The target is an AlpA family transcriptional regulator from Camelimonas.

Target sequence: MNHYEKIPQTKSERDVSAPACGAYAVRLPEAMRRTGLGRSTLYRAIAAGSLRSIKVGKCRLFRITDIEAFLEGSANG

Starting antibody Fv, numbered sequentially along each chain: VH: QVQLQQWGAGLLKPSETLSLTCAVYGGSFDENIWSWIRQPPGKGLEWIGEIRSDGSTDYNPSLKSRVTISVDTSKNQFSLKLSSVTAADTAVYYCARLDPFPPEERKVNWGQGTLVTVSS VL: DVVMTQSPLSLPVTPGEPASISCRSSQSLLLNPGKALLDWYLQKPGQSPQLLIYLASNRASGVPDRFSGSGSGTDFTLKISRVEAEDVGVYYCMQSTHLPPTFGQGTKVEIK

Predicted complex (target, then binder):
């Protein structure tokens, strides 16, 4: 199974065991943890369009790639 | 359509605690930012602080030692307490709602305002 | 705190004429790569503030298209292409990019 993985992850597909939980998207508390940023900062980023989100049912989620793009933009800007 | 109604005592003596409540009607309490803003008579607006539905808060540093904002999700209400008031705290106090999602459809609602007068 | 400076503070206008209000911030309001969290409010006499413009240039729902906002970074402008009698009141810019959110001093627009 699994060597030309479903890319968006280029190669790490293997590490599918564990609670690494192939989370391509996370909720706000985990986004806070991964970015090291406070809730108010992330809410402002959302309101400004700097951090994208998606809504699935009642859940607001943040794709890992969108979090990474936000951090890259903030660091370079 | 979201509506905010606010109430609380309008006349206080110095050193008392200001206490206001804001009820939210016609909308989801989730994913919103709930704020208090005040306006001294004839003057401009000052942000006091905000609370999110999970209870997290941010306060204006100028007021932080005296301010508590709380939420009661079962009643769709949030509240302001401002301790140790003085005449300088005389103002119209507004509650407000901001829905930051999605950013291109910004939704903001304000309560009707409550004049709080601190007498000497 | 980010200081928001409005100009002019008093703006008497004749109905049908354009009006322009300037707002300058002491720090950039951009959240890169997003837009500035810069809002414009109108407080009509005896009323709560109402949102006119958000993200510097977006009109809020129900706001007539005679209102427009522009600017980026530190300098922002609200324009009213043709002032009507119902446009009187105090206009405030507000930044919320930085904590604490802060307001300009207000611009009182009134009919001459």
């Amino acid at each position: 199974m699994n060597h030309y993985e479903k890319i968006p992850q280029t190669k790490s597909e293997r590490d599918v065991s564990a609670p690494a939980c192939g989370a391509y998207a996370v909720r706000l508390p985990e986004a806070m943890r991964r970015t090291g940023l406070g809730r108010s900062t992330l809410y402002r980023a959302i309101a400004a369009g700097s951090l994208r989100s998606i809504k699935v049912g009642k859940c607001r989620l943040f794709r890992i790639t969108d979090i990474e793009a936000f951090l890259e933009g903030s660091a370079n800007g | 359509q979201v509506q905010l109604q606010q109430w609380g005592a309008g006349l206080l003596k110095p050193s008392e605690t200001l206490s206001l409540t804001c009820a939210v009607y016609g909308g989801s309490f989730d994913e919103n930012i709930w704020s208090w803003i005040r306006q001294p008579p004839g003057k401009g607006l000052e942000w006091i602080g905000e609370i999110r539905s999970d209870g997290s808060t941010d306060y204006n540093p100028s007021l932080k030692s005296r301010v508590t904002i709380s939420v009661d999700t079962s009643k769709n209400q949030f509240s302001l307490k401002l301790s140790s008031v003085t005449a300088a705290d005389t103002a119209v106090y507004y509650c407000a709602r901001l829905d930051p999602f999605p950013p291109e459809e910004r939704k903001v609602n304000w309560g009707q305002g409550t004049l709080v007068t601190v007498s000497s | 705190d980010v200081v928001m400076t409005q100009s002019p503070l008093s703006l008497p206008v004749t109905p049908g004429e354009p009006a322009s209000i300037s707002c300058r911030s002491s720090q950039s309001l951009l959240l890169n790569p997003g837009k500035a969290l810069l809002d414009w409010y109108l407080q009509k006499p005896g009323q709560s503030p109402q949102l006119l413009i958000y993200l510097a240039s977006n009109r809020a729902s129900g706001v007539p298209d005679r209102f427009s906002g522009s600017g980026s970074g530190t300098d922002f402008t609200l324009k009213i292409s043709r002032v009507e009698a119902e446009d009187v009141g105090v206009y405030y810019c507000m930044q919320s990019t930085h904590l604490p959110p802060t307001f300009g001093q207000g611009t009182k627009v009134e009919i001459k």

All structures and binding effects here are computed rather than measured, so they may be mistaken.

## Variant 1: VH 106

VH p.Arg106Tyr leaves computed binding about level. In CDR-H3, the arginine hydrogen-bonds to the backbone of target Ala47, whereas tyrosine rests against Ala47 and Ala48. The pose shifts, gaining contacts with target Ser40 and Phe70 and losing some with Arg39 and Tyr43, which may cancel out. The starting design remains the current lead.

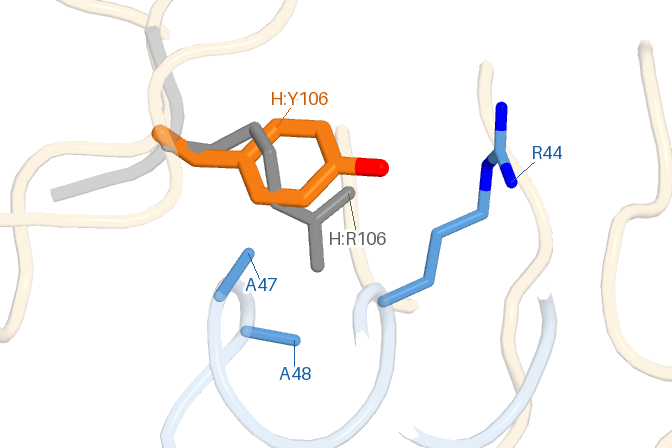
VH p.Arg106Tyr near target Arg44, Ala47 and Ala48, with the old binder overlaid on the new pose (old side chain gray, new orange, target blue). Dashes in these pictures mark polar contacts in a single prediction; the discussion ignores those that don't recur across predictions.

## Variant 2: VH 50 and 101

VH p.Glu50Lys + p.Phe101Tyr comes out far behind in the prediction. No reliable pose emerges. In the current lead, VH Glu50 forms a salt bridge with target Arg44, and VH Phe101 lies against target Tyr43, Ile46 and Arg60. Lysine could turn attraction into repulsion, and the added hydroxyl might fit poorly, but their effects cannot be separated.

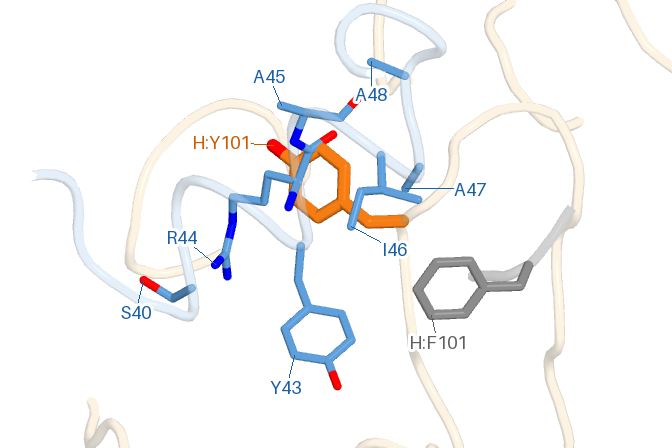
VH p.Phe101Tyr overlaid on the earlier pose, near target Tyr43, Ile46 and Ala47.

## Variant 3: VH 54

Computed binding goes down with VH p.Asp54Tyr. The CDR-H2 aspartate lies against target Arg39 and forms a salt bridge with it. The variant cannot be placed with confidence, but losing that negative charge is a plausible cause.

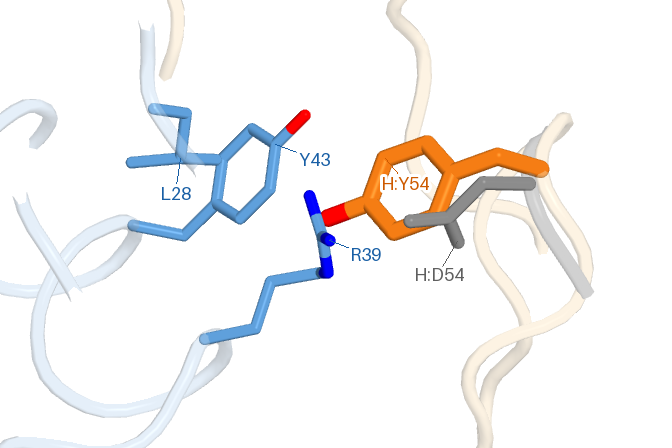
VH p.Asp54Tyr overlaid on the earlier pose, near target Arg39 and Tyr43.

## Variant 4: VH 56

VH p.Ser56Ala is predicted to destabilize the complex. This CDR-H2 serine hydrogen-bonds to target Arg39, which alanine's methyl group cannot do. The hydroxyl may help hold the arginine, though the new pose is too uncertain to tell.

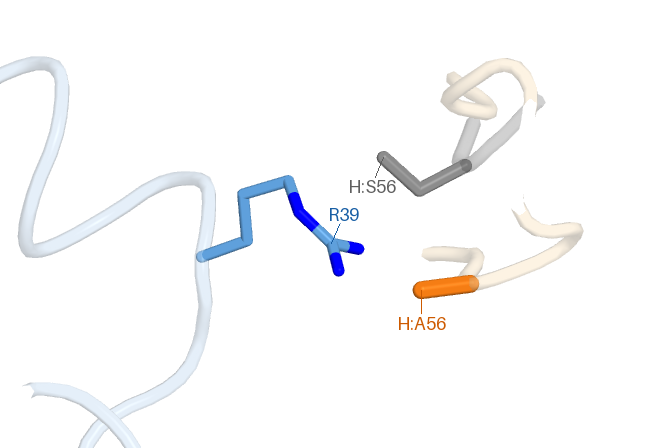
VH p.Ser56Ala beside target Arg39.

## Variant 5: VH 54

With VH p.Asp54Asn, computed binding drops sharply. The pose is again unresolved. Asparagine is nearly the size and shape of aspartate but cannot form the salt bridge to target Arg39, which suggests that charge is what counts here.

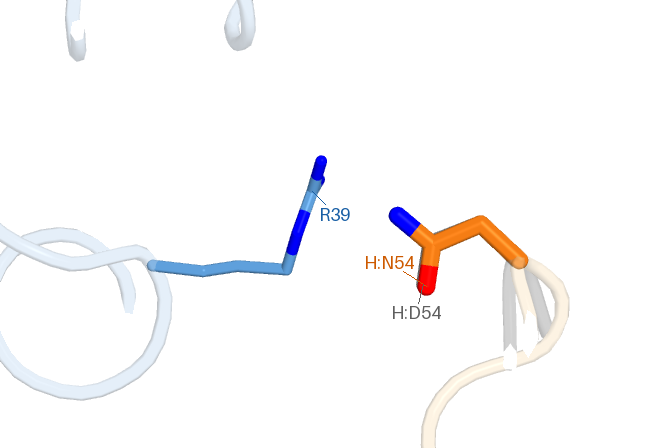
VH p.Asp54Asn overlaid on the earlier pose, beside target Arg39.

## Variant 6: VH 54 and 56

VH p.Asp54Tyr + p.Ser56Gln falls far behind in the prediction. Both original side chains engage target Arg39, through a salt bridge and a hydrogen bond, and both replacements are larger and neutral. No dependable pose is found, and glutamine evidently does not rescue the tyrosine substitution.

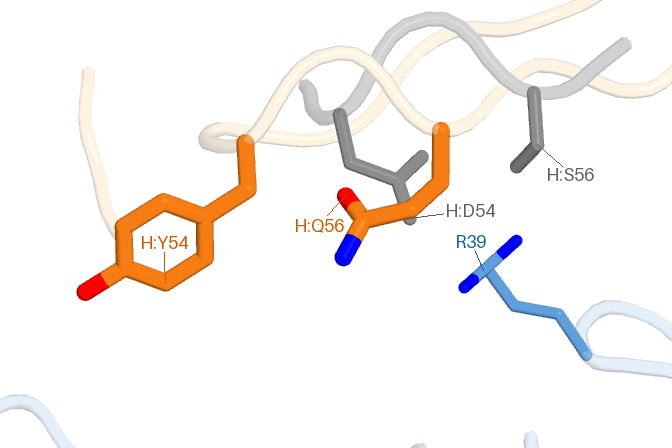
VH p.Asp54Tyr + p.Ser56Gln around target Arg39.

## Variant 7: VH 101

VH p.Phe101Trp lowers computed binding. The CDR-H3 phenylalanine fits among target Tyr43, Ile46 and Arg60, while the tryptophan variant has no settled placement. The site may have little room for anything larger than a plain phenyl ring.

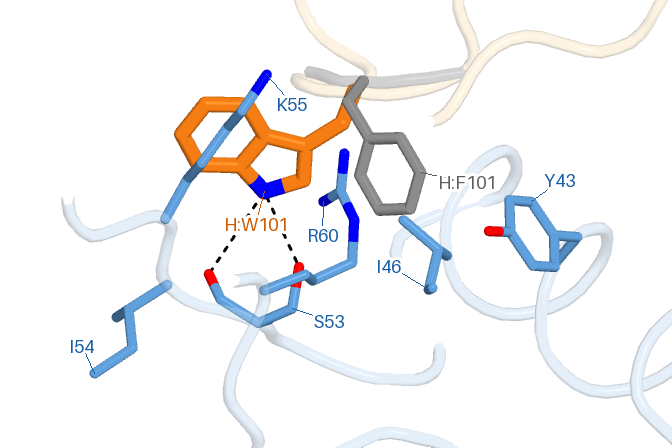
VH p.Phe101Trp near target Tyr43, Ile46, Lys55 and Arg60.

## Variant 8: VH 52

VH p.Arg52Tyr comes out ahead in the prediction. The CDR-H2 arginine touches target Arg39 and Tyr43, putting its positive charge close to that of Arg39. Tyrosine keeps both contacts and adds target Ser40, although VH Asp54 loses its close packing with Arg39. Relief of repulsion and a broader contact surface probably explain the gain. This variant becomes the current lead.

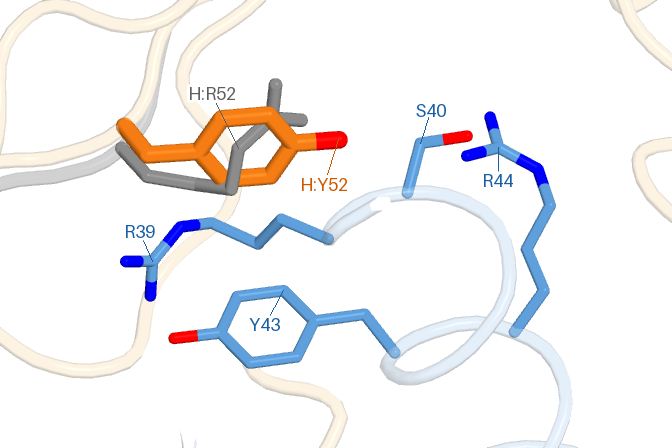
VH p.Arg52Tyr beside target Arg39, Ser40 and Tyr43.

## Variant 9: VL 32

VL p.Asn32Gly is predicted to stabilize the complex. In the current lead, this CDR-L1 asparagine makes a backbone hydrogen bond to target Ser74 and touches Gly77. Glycine only grazes the target, but neighboring VL Pro33 gains contact with target Phe70 and Gly73, while VL Leu31 loses target Ala48. Glycine's flexibility may let the loop settle more comfortably. The substitution is carried forward.

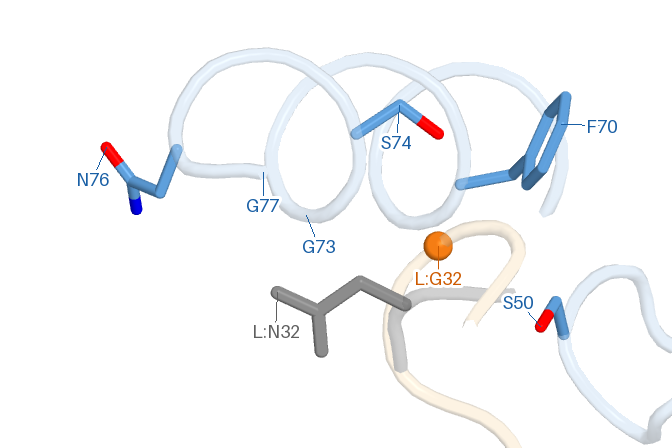
VL p.Asn32Gly near target Ser50, Phe70, Gly73 and Ser74.

## Variant 10: VH 33 and 106

Computed binding falls steeply with VH p.Ile33Phe + p.Arg106Lys. In CDR-H1, phenylalanine extends isoleucine's contact with target Tyr43 to Arg39 and Ser40. Lysine loses the hydrogen bond to target Ala47 and finds no lasting partner. VH Glu31 also loses its salt bridge to target Arg60. Either substitution, or both, could be responsible.

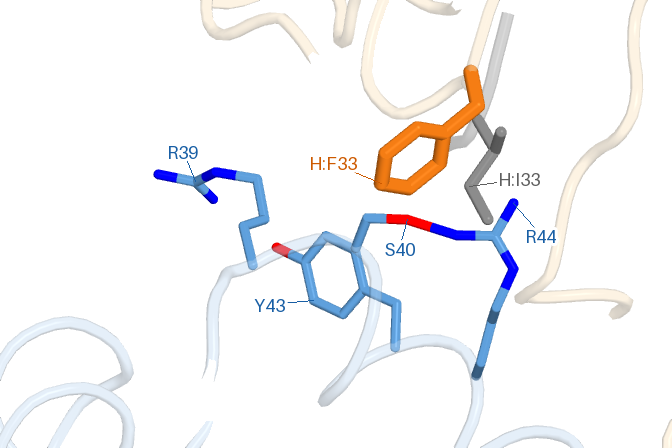
VH p.Ile33Phe near target Arg39, Ser40 and Tyr43.

## Variant 11: VL 31 and 33

Computed binding goes up with VL p.Leu31Lys + p.Pro33Asn. Leucine touches target Arg44, Ala45 and Phe70 and makes a backbone hydrogen bond to Ser50; lysine holds no stable contact. Proline rests against target Ser50, Phe70 and Gly73; asparagine only skims that area.

Meanwhile, VH Tyr52 gains a hydrogen bond to target Ser40, VH Asp54 regains its packing with target Arg39, and VH Phe101 reaches target Ser53. Loosening CDR-L1 may let VH seat better, though neither substitution can be credited alone. Both join the current lead.

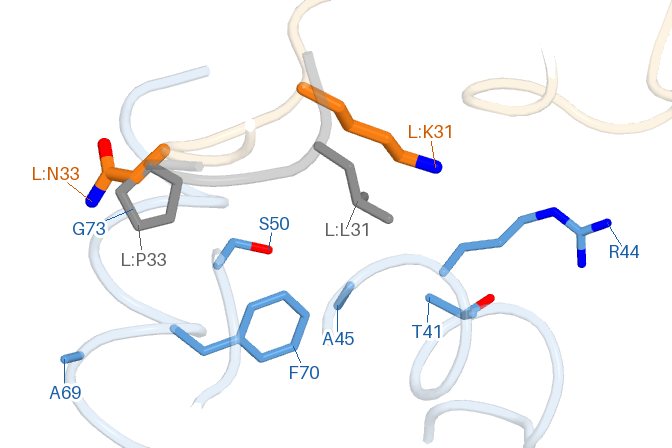
VL p.Leu31Lys + p.Pro33Asn near target Arg44, Ala45, Ser50, Phe70 and Gly73.

## Variant 12: VH 58 and VL 37

VH p.Asp58Pro + VL p.Leu37Phe is predicted to destabilize the complex greatly. The aspartate only brushes target Ser40, while the leucine fits against target Arg44, Ala47 and Ala48. Proline could distort CDR-H2, or phenylalanine could crowd the target helix. With two substitutions and no trustworthy pose, the cause stays open.

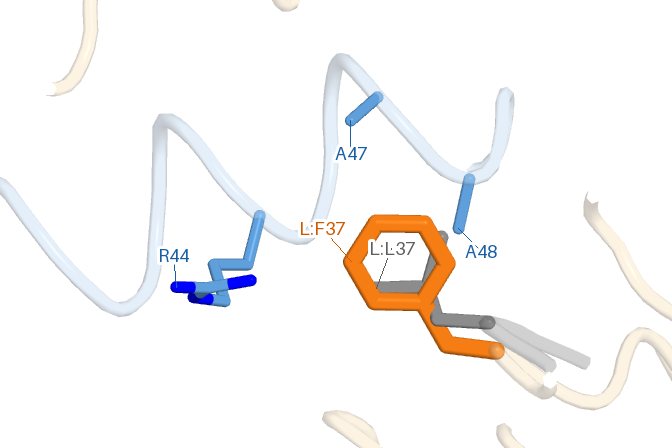
VL p.Leu37Phe beside target Arg44, Ala47 and Ala48.

## Variant 13: VL 31

VL p.Lys31Tyr comes out behind in the prediction. Where lysine has no steady partner, tyrosine hydrogen-bonds to the backbone of target Thr41 and lies against Arg44, Ala45 and Ala48. These added contacts do not explain the decline, so a fuller interface is not necessarily a better one.

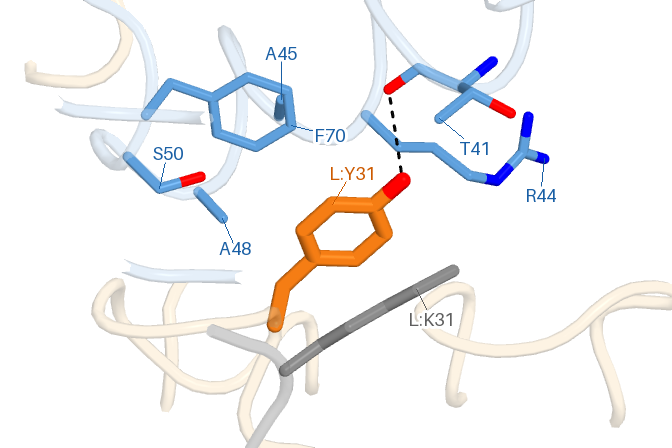
VL p.Lys31Tyr near target Thr41, Arg44, Ala45 and Ala48.

## Variant 14: VH 32

With VH p.Asn32Phe, computed binding goes down. Both side chains make only glancing contact with target Tyr43, but CDR-H3 loses contacts with target Ala47, Gly49 and Ser53. The bulky ring in CDR-H1 may act indirectly by disturbing that neighboring loop.

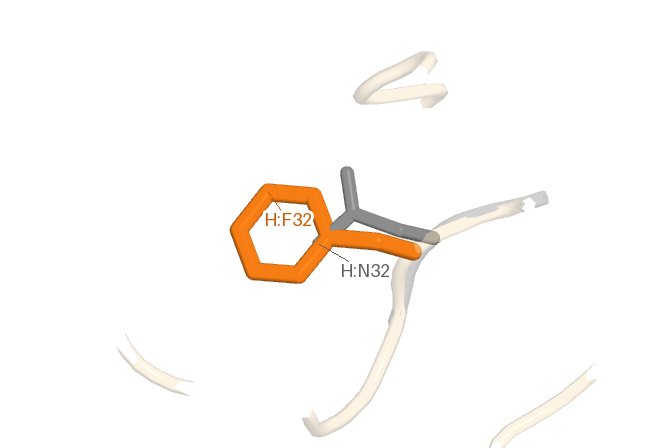
VH p.Asn32Phe, with no target residue close enough to be drawn.

## Variant 15: VH 106

VH p.Arg106Phe lands far behind in the prediction. The hydrogen bond to the backbone of target Ala47 disappears, and the ring finds no stable contact. VH Tyr52 also loses its hydrogen bond to target Ser40. Tyrosine, tolerated here in the starting design, still reached the target, so staying in contact may matter more than this particular bond.

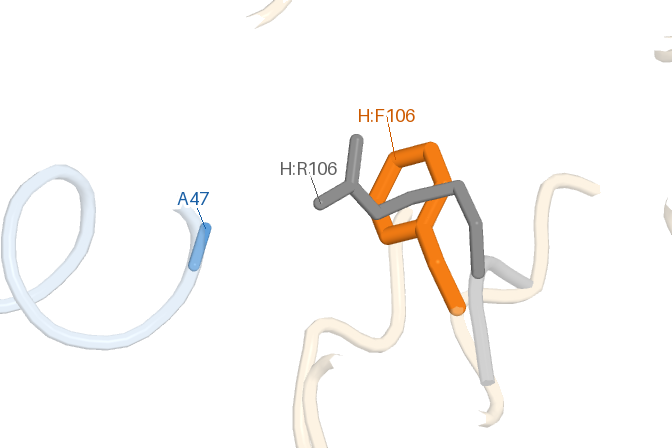
VH p.Arg106Phe near target Ala47.

## Variant 16: VH 31

VH p.Glu31Ser reduces computed binding. The CDR-H1 glutamate lies along target Arg60 and forms a salt bridge with it, whereas serine only brushes target Tyr43. A short, neutral side chain probably lacks both the reach and the charge for this basic strand.

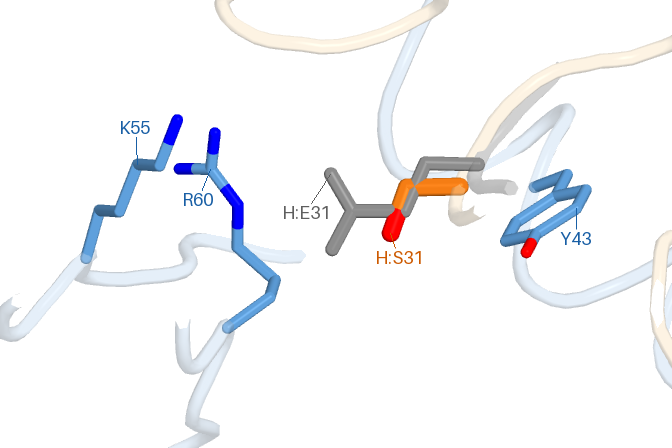
VH p.Glu31Ser near target Tyr43, Lys55 and Arg60.

## Variant 17: VH 52

The reversion VH p.Tyr52Arg is predicted to destabilize the complex severely. Arginine still touches target Arg39 and Tyr43 but loses tyrosine's packing and hydrogen bond with Ser40. It also returns a positive charge to the vicinity of Arg39, consistent with the interpretation of variant 8.

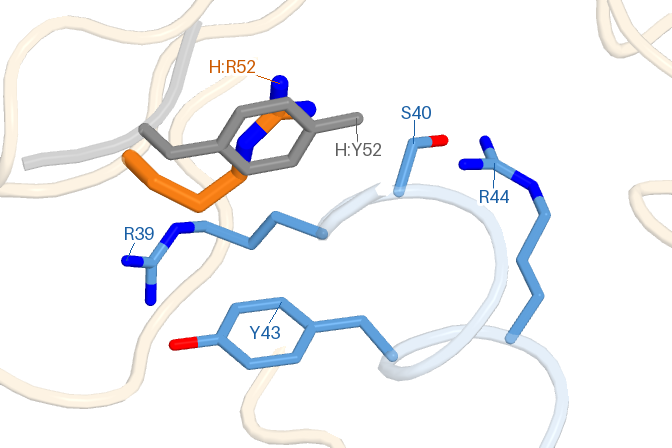
VH p.Tyr52Arg beside target Arg39, Ser40 and Tyr43.

## Final design

The best design is variant 11, which carries VH p.Arg52Tyr and VL p.Leu31Lys + p.Asn32Gly + p.Pro33Asn. It comes out far ahead of the start in the prediction, with a moderately confident interface.

Final sequence: VH: QVQLQQWGAGLLKPSETLSLTCAVYGGSFDENIWSWIRQPPGKGLEWIGEIYSDGSTDYNPSLKSRVTISVDTSKNQFSLKLSSVTAADTAVYYCARLDPFPPEERKVNWGQGTLVTVSS VL: DVVMTQSPLSLPVTPGEPASISCRSSQSLLKGNGKALLDWYLQKPGQSPQLLIYLASNRASGVPDRFSGSGSGTDFTLKISRVEAEDVGVYYCMQSTHLPPTFGQGTKVEIK

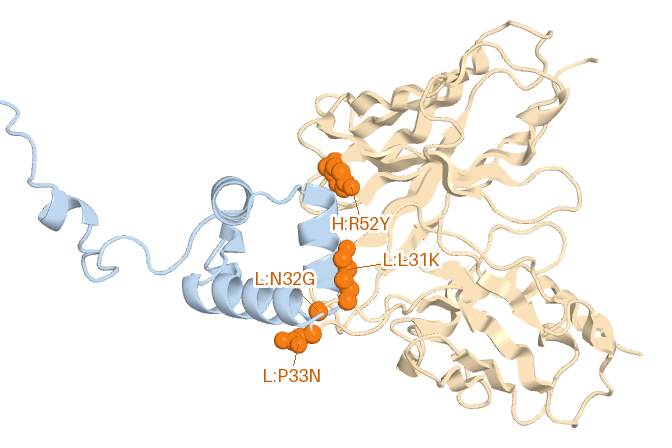
The whole final complex, with the target pale blue, the binder pale orange and the side chains that differ from the start as orange spheres.

## What this target wants

The predictions favor acidic side chains facing the target's arginines: VH Asp54 at Arg39, VH Glu31 at Arg60 and, though never substituted alone, VH Glu50 at Arg44. Beside target Arg39 and Ser40, they prefer a neutral, hydrogen-bonding aromatic, VH Tyr52. Serine is also preferred at VH 56, although it has no steady contact in the final model.

Along the target helix, the modelled interface rests on moderately sized nonpolar residues: VH Ile33, Pro100 and Phe101 around target Tyr43, and VH Pro103 and VL Leu37 around target Ala47. VH 106 appears to need a side chain that reaches Ala47, as arginine does. VL Lys35 and Ser96 add backbone hydrogen bonds to target Ala48 and Arg44, while VL 31 to 33 fare best with glycine in the middle and little direct contact.

The predictions argue against positive charge at VH 52, neutralizing VH 31 or 54, phenylalanine at VH 106, and bulkier rings at VH 32, VH 101 or VL 31.